Student: The target is the DDE-1 domain of human Tigger transposable element-derived protein 2.

Target sequence: LQPEQIYGADQTGLFWKCLPSRTLTLETDQSTSGCRSSRERIIIMCCANATGLHKLNLCVVGKAKKPRAFKGTDLSNLPVTYYSQKGAWIEQSVFRQWFEKYFVPQVQKHLKSKGLLEKAVLLLDFPPARPNEEMLSSDDGRIIVKYLPPNVTSLIQPMSQGVLATVKRYYRAGLLQKYMDEGNDPKIFWKNLTVLDAIYEVSRAWNMVKSSTITKAW

Starting minibinder sequence: GLSVAELLELLEQLLRELEAEDRRRREYGLGDARSAAVAYSVEIARIVLPALRFANEEVEREANGEDPDQ

In silico complex, binder last:
Amino acid sequence: LQPEQIYGADQTGLFWKCLPSRTLTLETDQSTSGCRSSRERIIIMCCANATGLHKLNLCVVGKAKKPRAFKGTDLSNLPVTYYSQKGAWIEQSVFRQWFEKYFVPQVQKHLKSKGLLEKAVLLLDFPPARPNEEMLSSDDGRIIVKYLPPNVTSLIQPMSQGVLATVKRYYRAGLLQKYMDEGNDPKIFWKNLTVLDAIYEVSRAWNMVKSSTITKAW
Amino acid sequence: GLSVAELLELLEQLLRELEAEDRRRREYGLGDARSAAVAYSVEIARIVLPALRFANEEVEREANGEDPDQ
Repeated sequence: LQPEQIYGADQTGLFWKCLPSRTLTLETDQSTSGCRSSRERIIIMCCANATGLHKLNLCVVGKAKKPRAFKGTDLSNLPVTYYSQKGAWIEQSVFRQWFEKYFVPQVQKHLKSKGLLEKAVLLLDFPPARPNEEMLSSDDGRIIVKYLPPNVTSLIQPMSQGVLATVKRYYRAGLLQKYMDEGNDPKIFWKNLTVLDAIYEVSRAWNMVKSSTITKAW
Repeated sequence: GLSVAELLELLEQLLRELEAEDRRRREYGLGDARSAAVAYSVEIARIVLPALRFANEEVEREANGEDPDQ
């Protein structure tokens, strides 16, 4: 396998109604952290190959099956793959759907466009499921999921928390810009912010991550 | 922390040790869980090595003043 055929993924929770902590110096001291005290969290999963040339759309998991913010929105036009789950993590069923219906076809298309054999591996340092783990593969067996053993994980992490931290940093900077552009009172800004707004902002943040950042995270 | 080059050297060394252990266990006809774990670790290290070599080349390219994203 070449580096273009080696993929990594990792996930994190995102409190999507939080500004960067530095924004506290820009407004009143009514908010202790510049963060609306919201327990609303989405799960995002980043996935890219080792070259960073193929960044897949984020996988986003939210609580609501049909958020009001999506009213009138064609889900196929979202800049992310959206799933609903009432958990703190991506469950096996969500991961399997994402793998089979999004990851495999996208990787096949990318590798074909590069003139490479449509064979790839997705390396994870976390299992999406506990025991009875099923080895996920494409129908032809050429695109497969593998979990890192501990002695390799101690040396490398294919999609490090550094990449996820960078995405979060870009997200919060973009959210700050939106807040400043609107000129609204913080309470009104938070009230009007929807999960759809967050999805577009986090997608933009992911798009800002450079291929070299992804490569060096290995 | 370790540099990418140092990590690459460690991974290469780890792979050599795992390959030797895998060969030894196959020669003795061992089929236990430990032997399966060793074989799996060899497989994974062989997959990871090209990715880490690519990362090391990117770091070296930047150290030489080349544009890594061109």

Every structure and binding outcome discussed here is a computational prediction, not a measurement.

How does the mutant with binder substitutions E58S and D69T fare?

Tutor: It ranks about level with the start, which remains the parent sequence. Ser58 only grazes the target's Thr215, where Glu58 rests, and Thr69 loses Asp69's hydrogen bonds to target Ser211 and Ser212. Those contacts seem dispensable here.

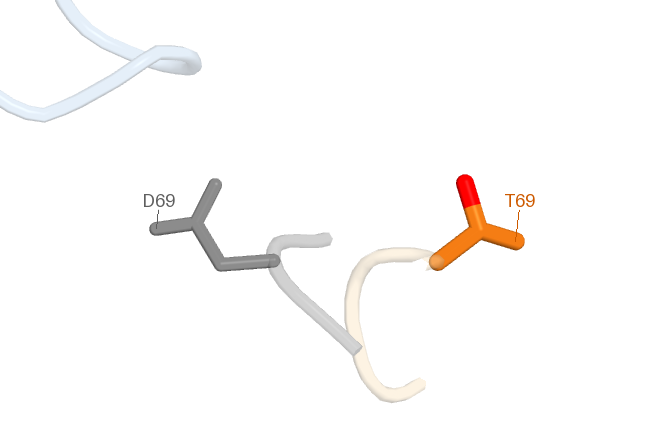
D69T with the old binder overlaid on the new pose, old side chain gray and new orange; target residues, blue in close-ups, are too distant to appear. In every panel, a dashed line is a polar contact in that particular model; some don't hold up in repeat predictions, and the text doesn't count them.

Student: What about L7F with E62S?

Tutor: That ranks worse. In the parent sequence, Leu7 touches target Leu155 and Glu62 forms a salt bridge with target Lys216. Serine cannot keep that charge pairing, but the mutant has no reliable pose, so the cause is uncertain.

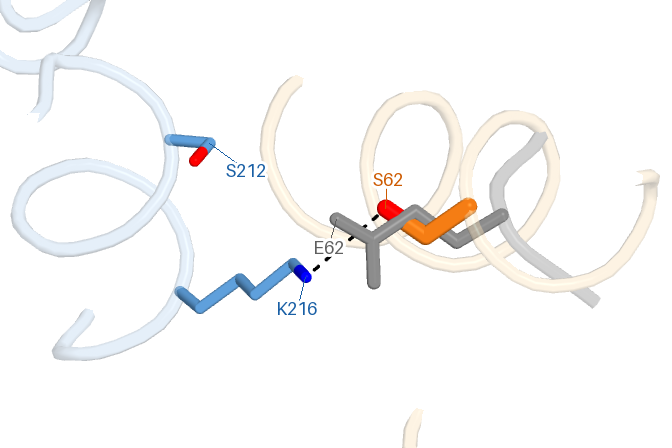
E62S beside target Ser212 and Lys216.

Student: And A51E with P68K?

Tutor: A large predicted loss. The binder's Ala51 nestles against target Ile6 and Trp218, and its Pro68 meets target Ser212. Burying a charge among hydrophobic groups could be costly, though the mutant's placement is unclear and neither substitution is isolated.

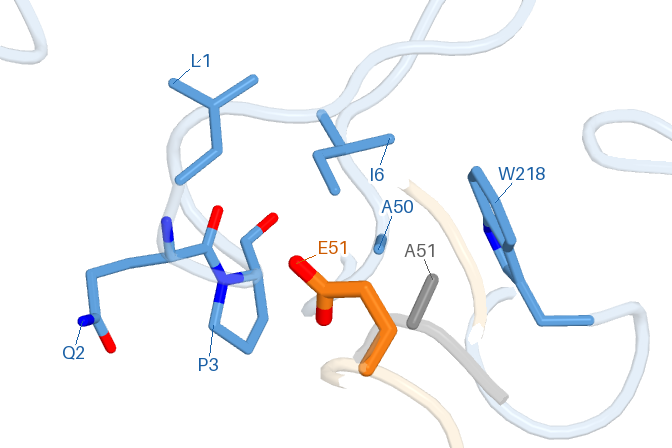
A51E near target Pro3, Ile6, Ala50 and Trp218.

Student: What do I44Q and E62Y do?

Tutor: They are expected to reduce affinity sharply. Glutamine puts a polar group where Ile44 lies against target Lys146, Pro149 and Val152, while tyrosine removes the charge facing target Lys216. Either could matter; no trustworthy pose settles it.

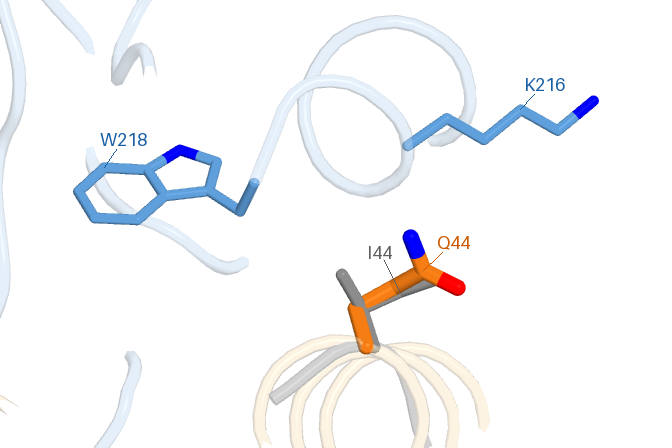
I44Q with the old binder overlaid on the new pose, near target Lys216 and Trp218.

Student: Suppose the pair is I44W and E58Y.

Tutor: This mutant ranks far worse. Tryptophan may be too bulky for Ile44's site, and tyrosine adds a ring where Glu58 meets target Thr215. Without a dependable pose, crowding is only an inference.

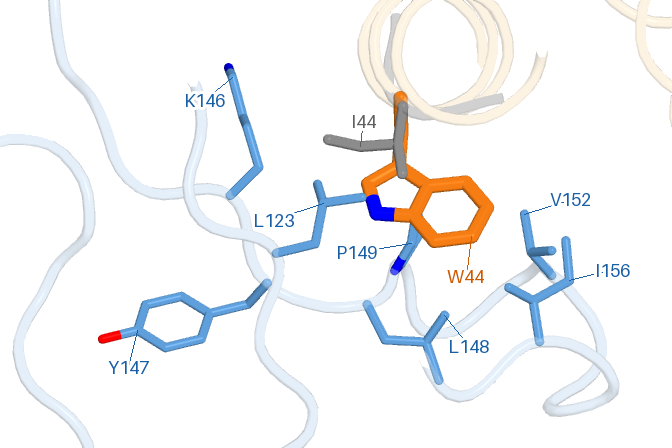
I44W among target Lys146, Leu148, Pro149 and Val152.

Student: How about Y40F with F54Y?

Tutor: The predicted loss is large, and the pose uncertain. Phe40 lacks the hydroxyl that probably makes Tyr40's hydrogen bond to the backbone of target Tyr147. Tyr54 adds a hydroxyl to a ring facing target Pro3, Thr51 and Thr215. This pair cannot separate the two effects.

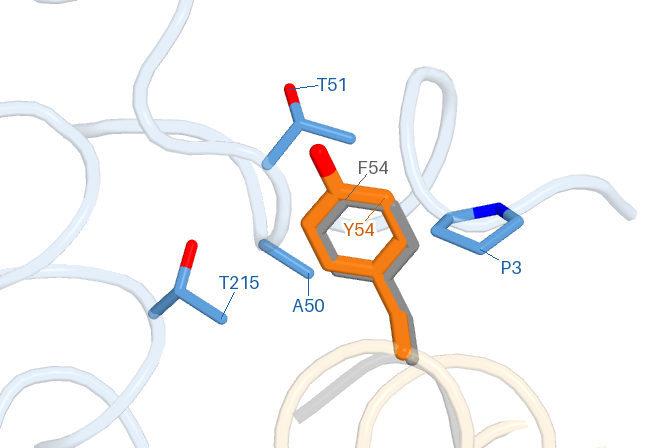
F54Y beside target Pro3, Ala50, Thr51 and Thr215.

Student: What happens with L18N and F54H?

Tutor: They rank worse. The binder's Leu18 only brushes target Asn151, whereas its Phe54 is well engaged, so the smaller, more polar histidine is a plausible cause. The mutant cannot be placed reliably enough to confirm that.

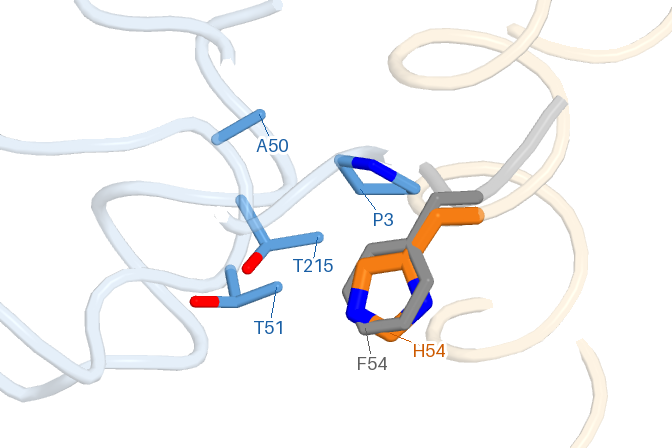
F54H facing target Pro3, Ala50, Thr51 and Thr215.

Student: And L14T with A51W?

Tutor: Affinity is expected to fall. Threonine replaces a leucine lightly touching target Asn151 and Leu155, and tryptophan needs much more room than Ala51 occupies beside target Ile6 and Trp218. Poor fit is possible, but the pose is unresolved.

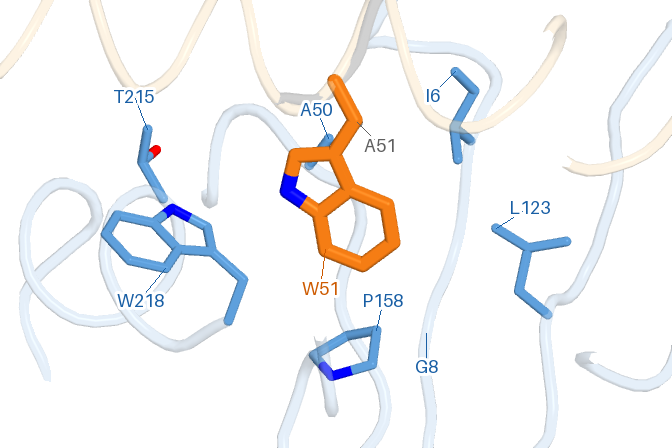
A51W among target Ile6, Ala50, Leu123 and Trp218.

Student: What comes of L7R with F54Y?

Tutor: A large predicted gain, making this the parent sequence. Arg7 keeps leucine's contact with target Leu155 and adds hydrogen bonds to the backbone of target Leu155 and Trp218. Tyr54 retains phenylalanine's partners. Arginine's long stem and hydrogen-donating tip may explain the gain, although the substitutions come together. Tyr54 is evidently acceptable here, which casts suspicion on Y40F in the earlier pair.

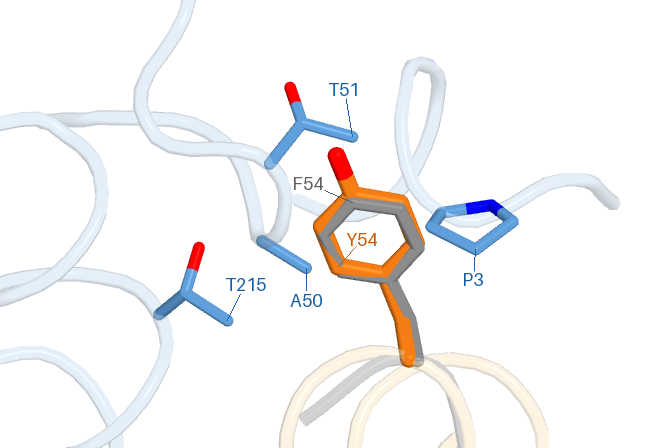
F54Y against target Pro3, Ala50, Thr51 and Thr215.

Student: From there, what do L52M and P68Y change?

Tutor: The ranking is essentially unchanged, so neither is kept. Met52 preserves leucine's contact with target Ile156 and also reaches Trp218, while Tyr68 loses proline's faint touch on target Ser212. Extra contact need not improve a design.

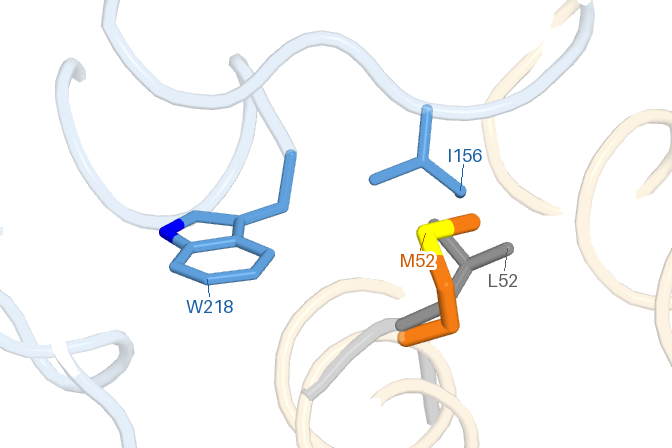
L52M beside target Ile156 and Trp218.

Student: How does A51W fare alongside L52Y?

Tutor: That mutant ranks far worse. Trp51 leaves target Ile6 for Pro3, Ala50 and Thr215, still touching Trp218. Tyr52 stays against target Ile156 and hydrogen-bonds to the backbone of Leu155 and Trp218, while the binder's Arg7 loses its bonds there. The large rings seem to displace better interactions.

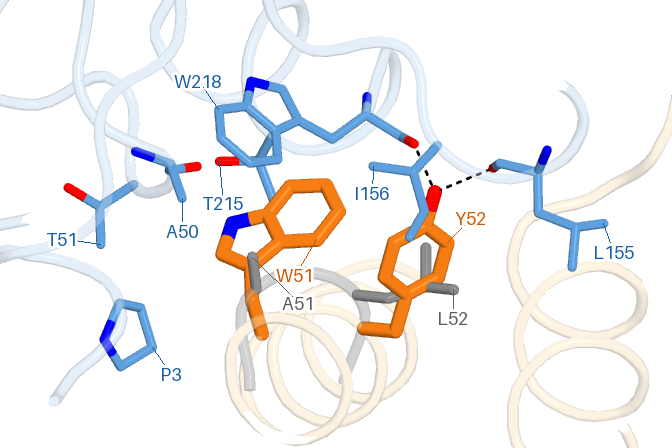
A51W and L52Y near target Ala50, Leu155, Ile156 and Trp218.

Student: What about I44V with E58I?

Tutor: They are expected to enhance affinity, and both enter the parent sequence. Ile58 keeps glutamate's contacts with target Ser212 and Thr215 and adds Lys216, perhaps against its hydrocarbon stem. Val44 holds on to target Pro149 but gives up Lys146 and Val152. The binder's Ile47 and Pro50 newly reach target Val121 and Ile6, respectively, suggesting that the helix settles more snugly.

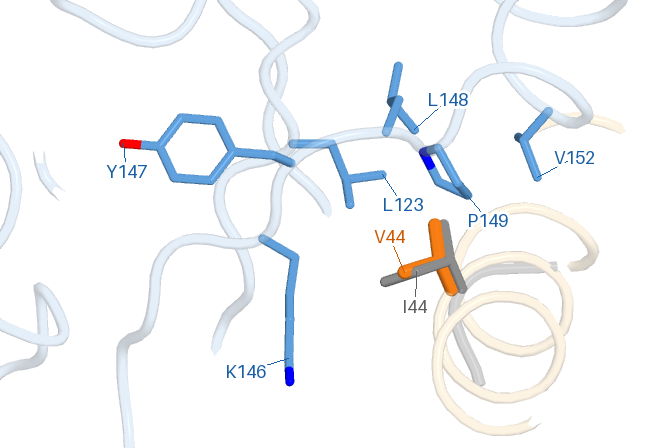
I44V among target Lys146, Leu148, Pro149 and Val152.

Student: And E9R with L10G?

Tutor: There is no appreciable predicted change, and the parent sequence stays. Binder position 9 makes no lasting contact either way. Gly10 mostly gives up leucine's hold on target Leu155, but the binder's Leu14 now meets that residue and target Val152, possibly compensating.

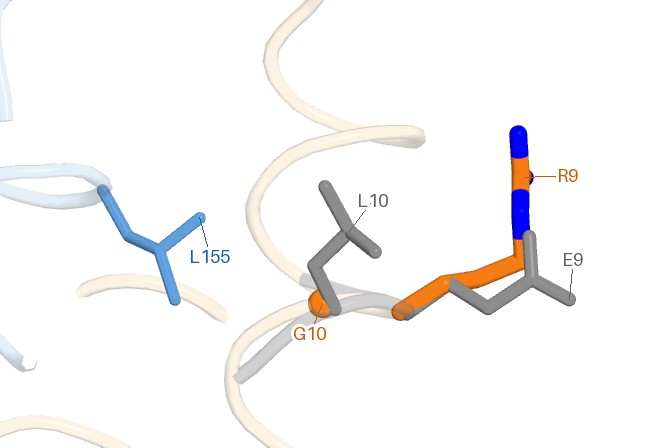
L10G and E9R with target Leu155.

Student: Where do Y28A and V48A land?

Tutor: They rank slightly better and are carried forward. Binder position 28 stays clear of the target, and Ala48 touches target Ile156 as valine does. The binder's Leu14 gains target Val152, and its Val44 gains target Leu148. A smaller residue at 48 might permit closer approach, but the contacts offer no firm explanation.

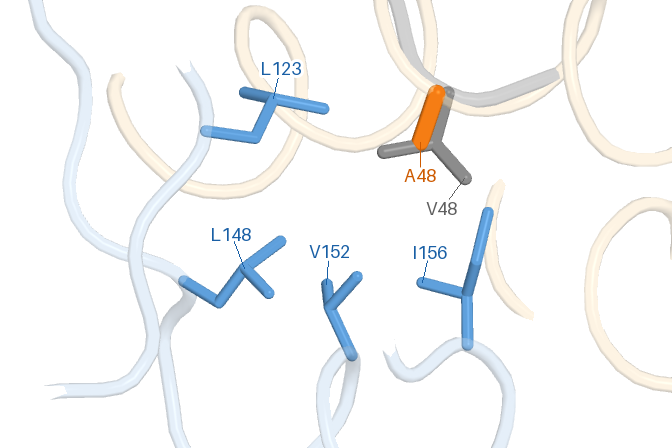
V48A near target Leu123, Leu148, Val152 and Ile156.

Student: What is the effect of L52V with Y54Q?

Tutor: A predicted loss. Val52 meets target Ile156 more fully than leucine does, and Gln54 keeps tyrosine's partners while hydrogen-bonding to the backbone of target Ala50. However, the binder's Leu14, Ala48 and Ala51 lose target Val152, Ile156 and Ile6, respectively. The new bond may not repay that lost hydrophobic packing.

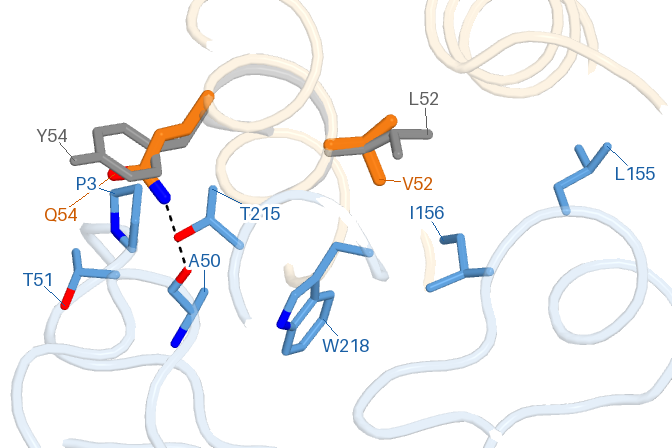
Y54Q and L52V near target Pro3, Ala50, Ile156 and Thr215.

Student: And V4Q with P68N?

Tutor: This pair ranks worse. Gln4, like valine, only skims the target. Asn68 has less contact with target Ser212 than proline does, and the binder's Asp69 loses its bond to that serine's backbone. Proline may steady the loop, though the neutral pair containing P68Y leaves that doubtful.

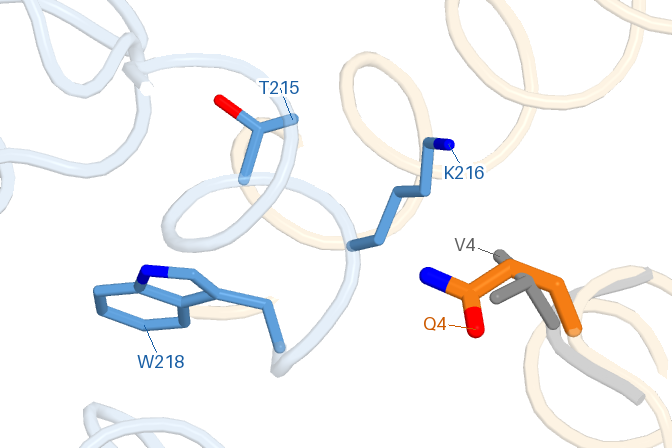
V4Q near target Thr215, Lys216 and Trp218.

Student: Which design ranks best overall?

Tutor: The one carrying L7R, Y28A, I44V, V48A, F54Y and E58I. It ranks far better than the start, with a confidently predicted interface.

Its sequence: GLSVAERLELLEQLLRELEAEDRRRREAGLGDARSAAVAYSVEVARIALPALRYANEIVEREANGEDPDQ

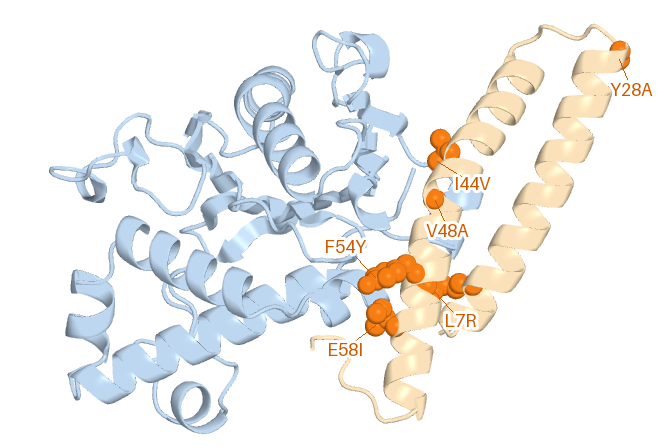
The whole final complex, target pale blue and binder pale orange, with side chains that differ from the start as orange spheres.

Student: So what does this target want from a binder?

Tutor: On the binder's first helix, the predictions favor Arg7 reaching the backbone of target Leu155 and Trp218, with leucines at 10, 11 and 14 around Leu155, though Leu10 appears replaceable.

On the second helix, they favor Tyr40 bonding to the backbone of target Tyr147, a modest hydrophobic residue at 44, alanines at 48 and 51, an aromatic ring such as tyrosine at 54, and isoleucine at 58. The binder's Ile47 and Pro50 extend this nonpolar face, while its Glu43 and Glu62 pair with target Lys146 and Lys216.

They disfavor charge or bulk at binder position 51, glutamine or tryptophan at 44, histidine or glutamine at 54, and probably removing Tyr40's hydroxyl or Glu62's charge. Because every mutant pairs two substitutions, each single-position preference remains an inference.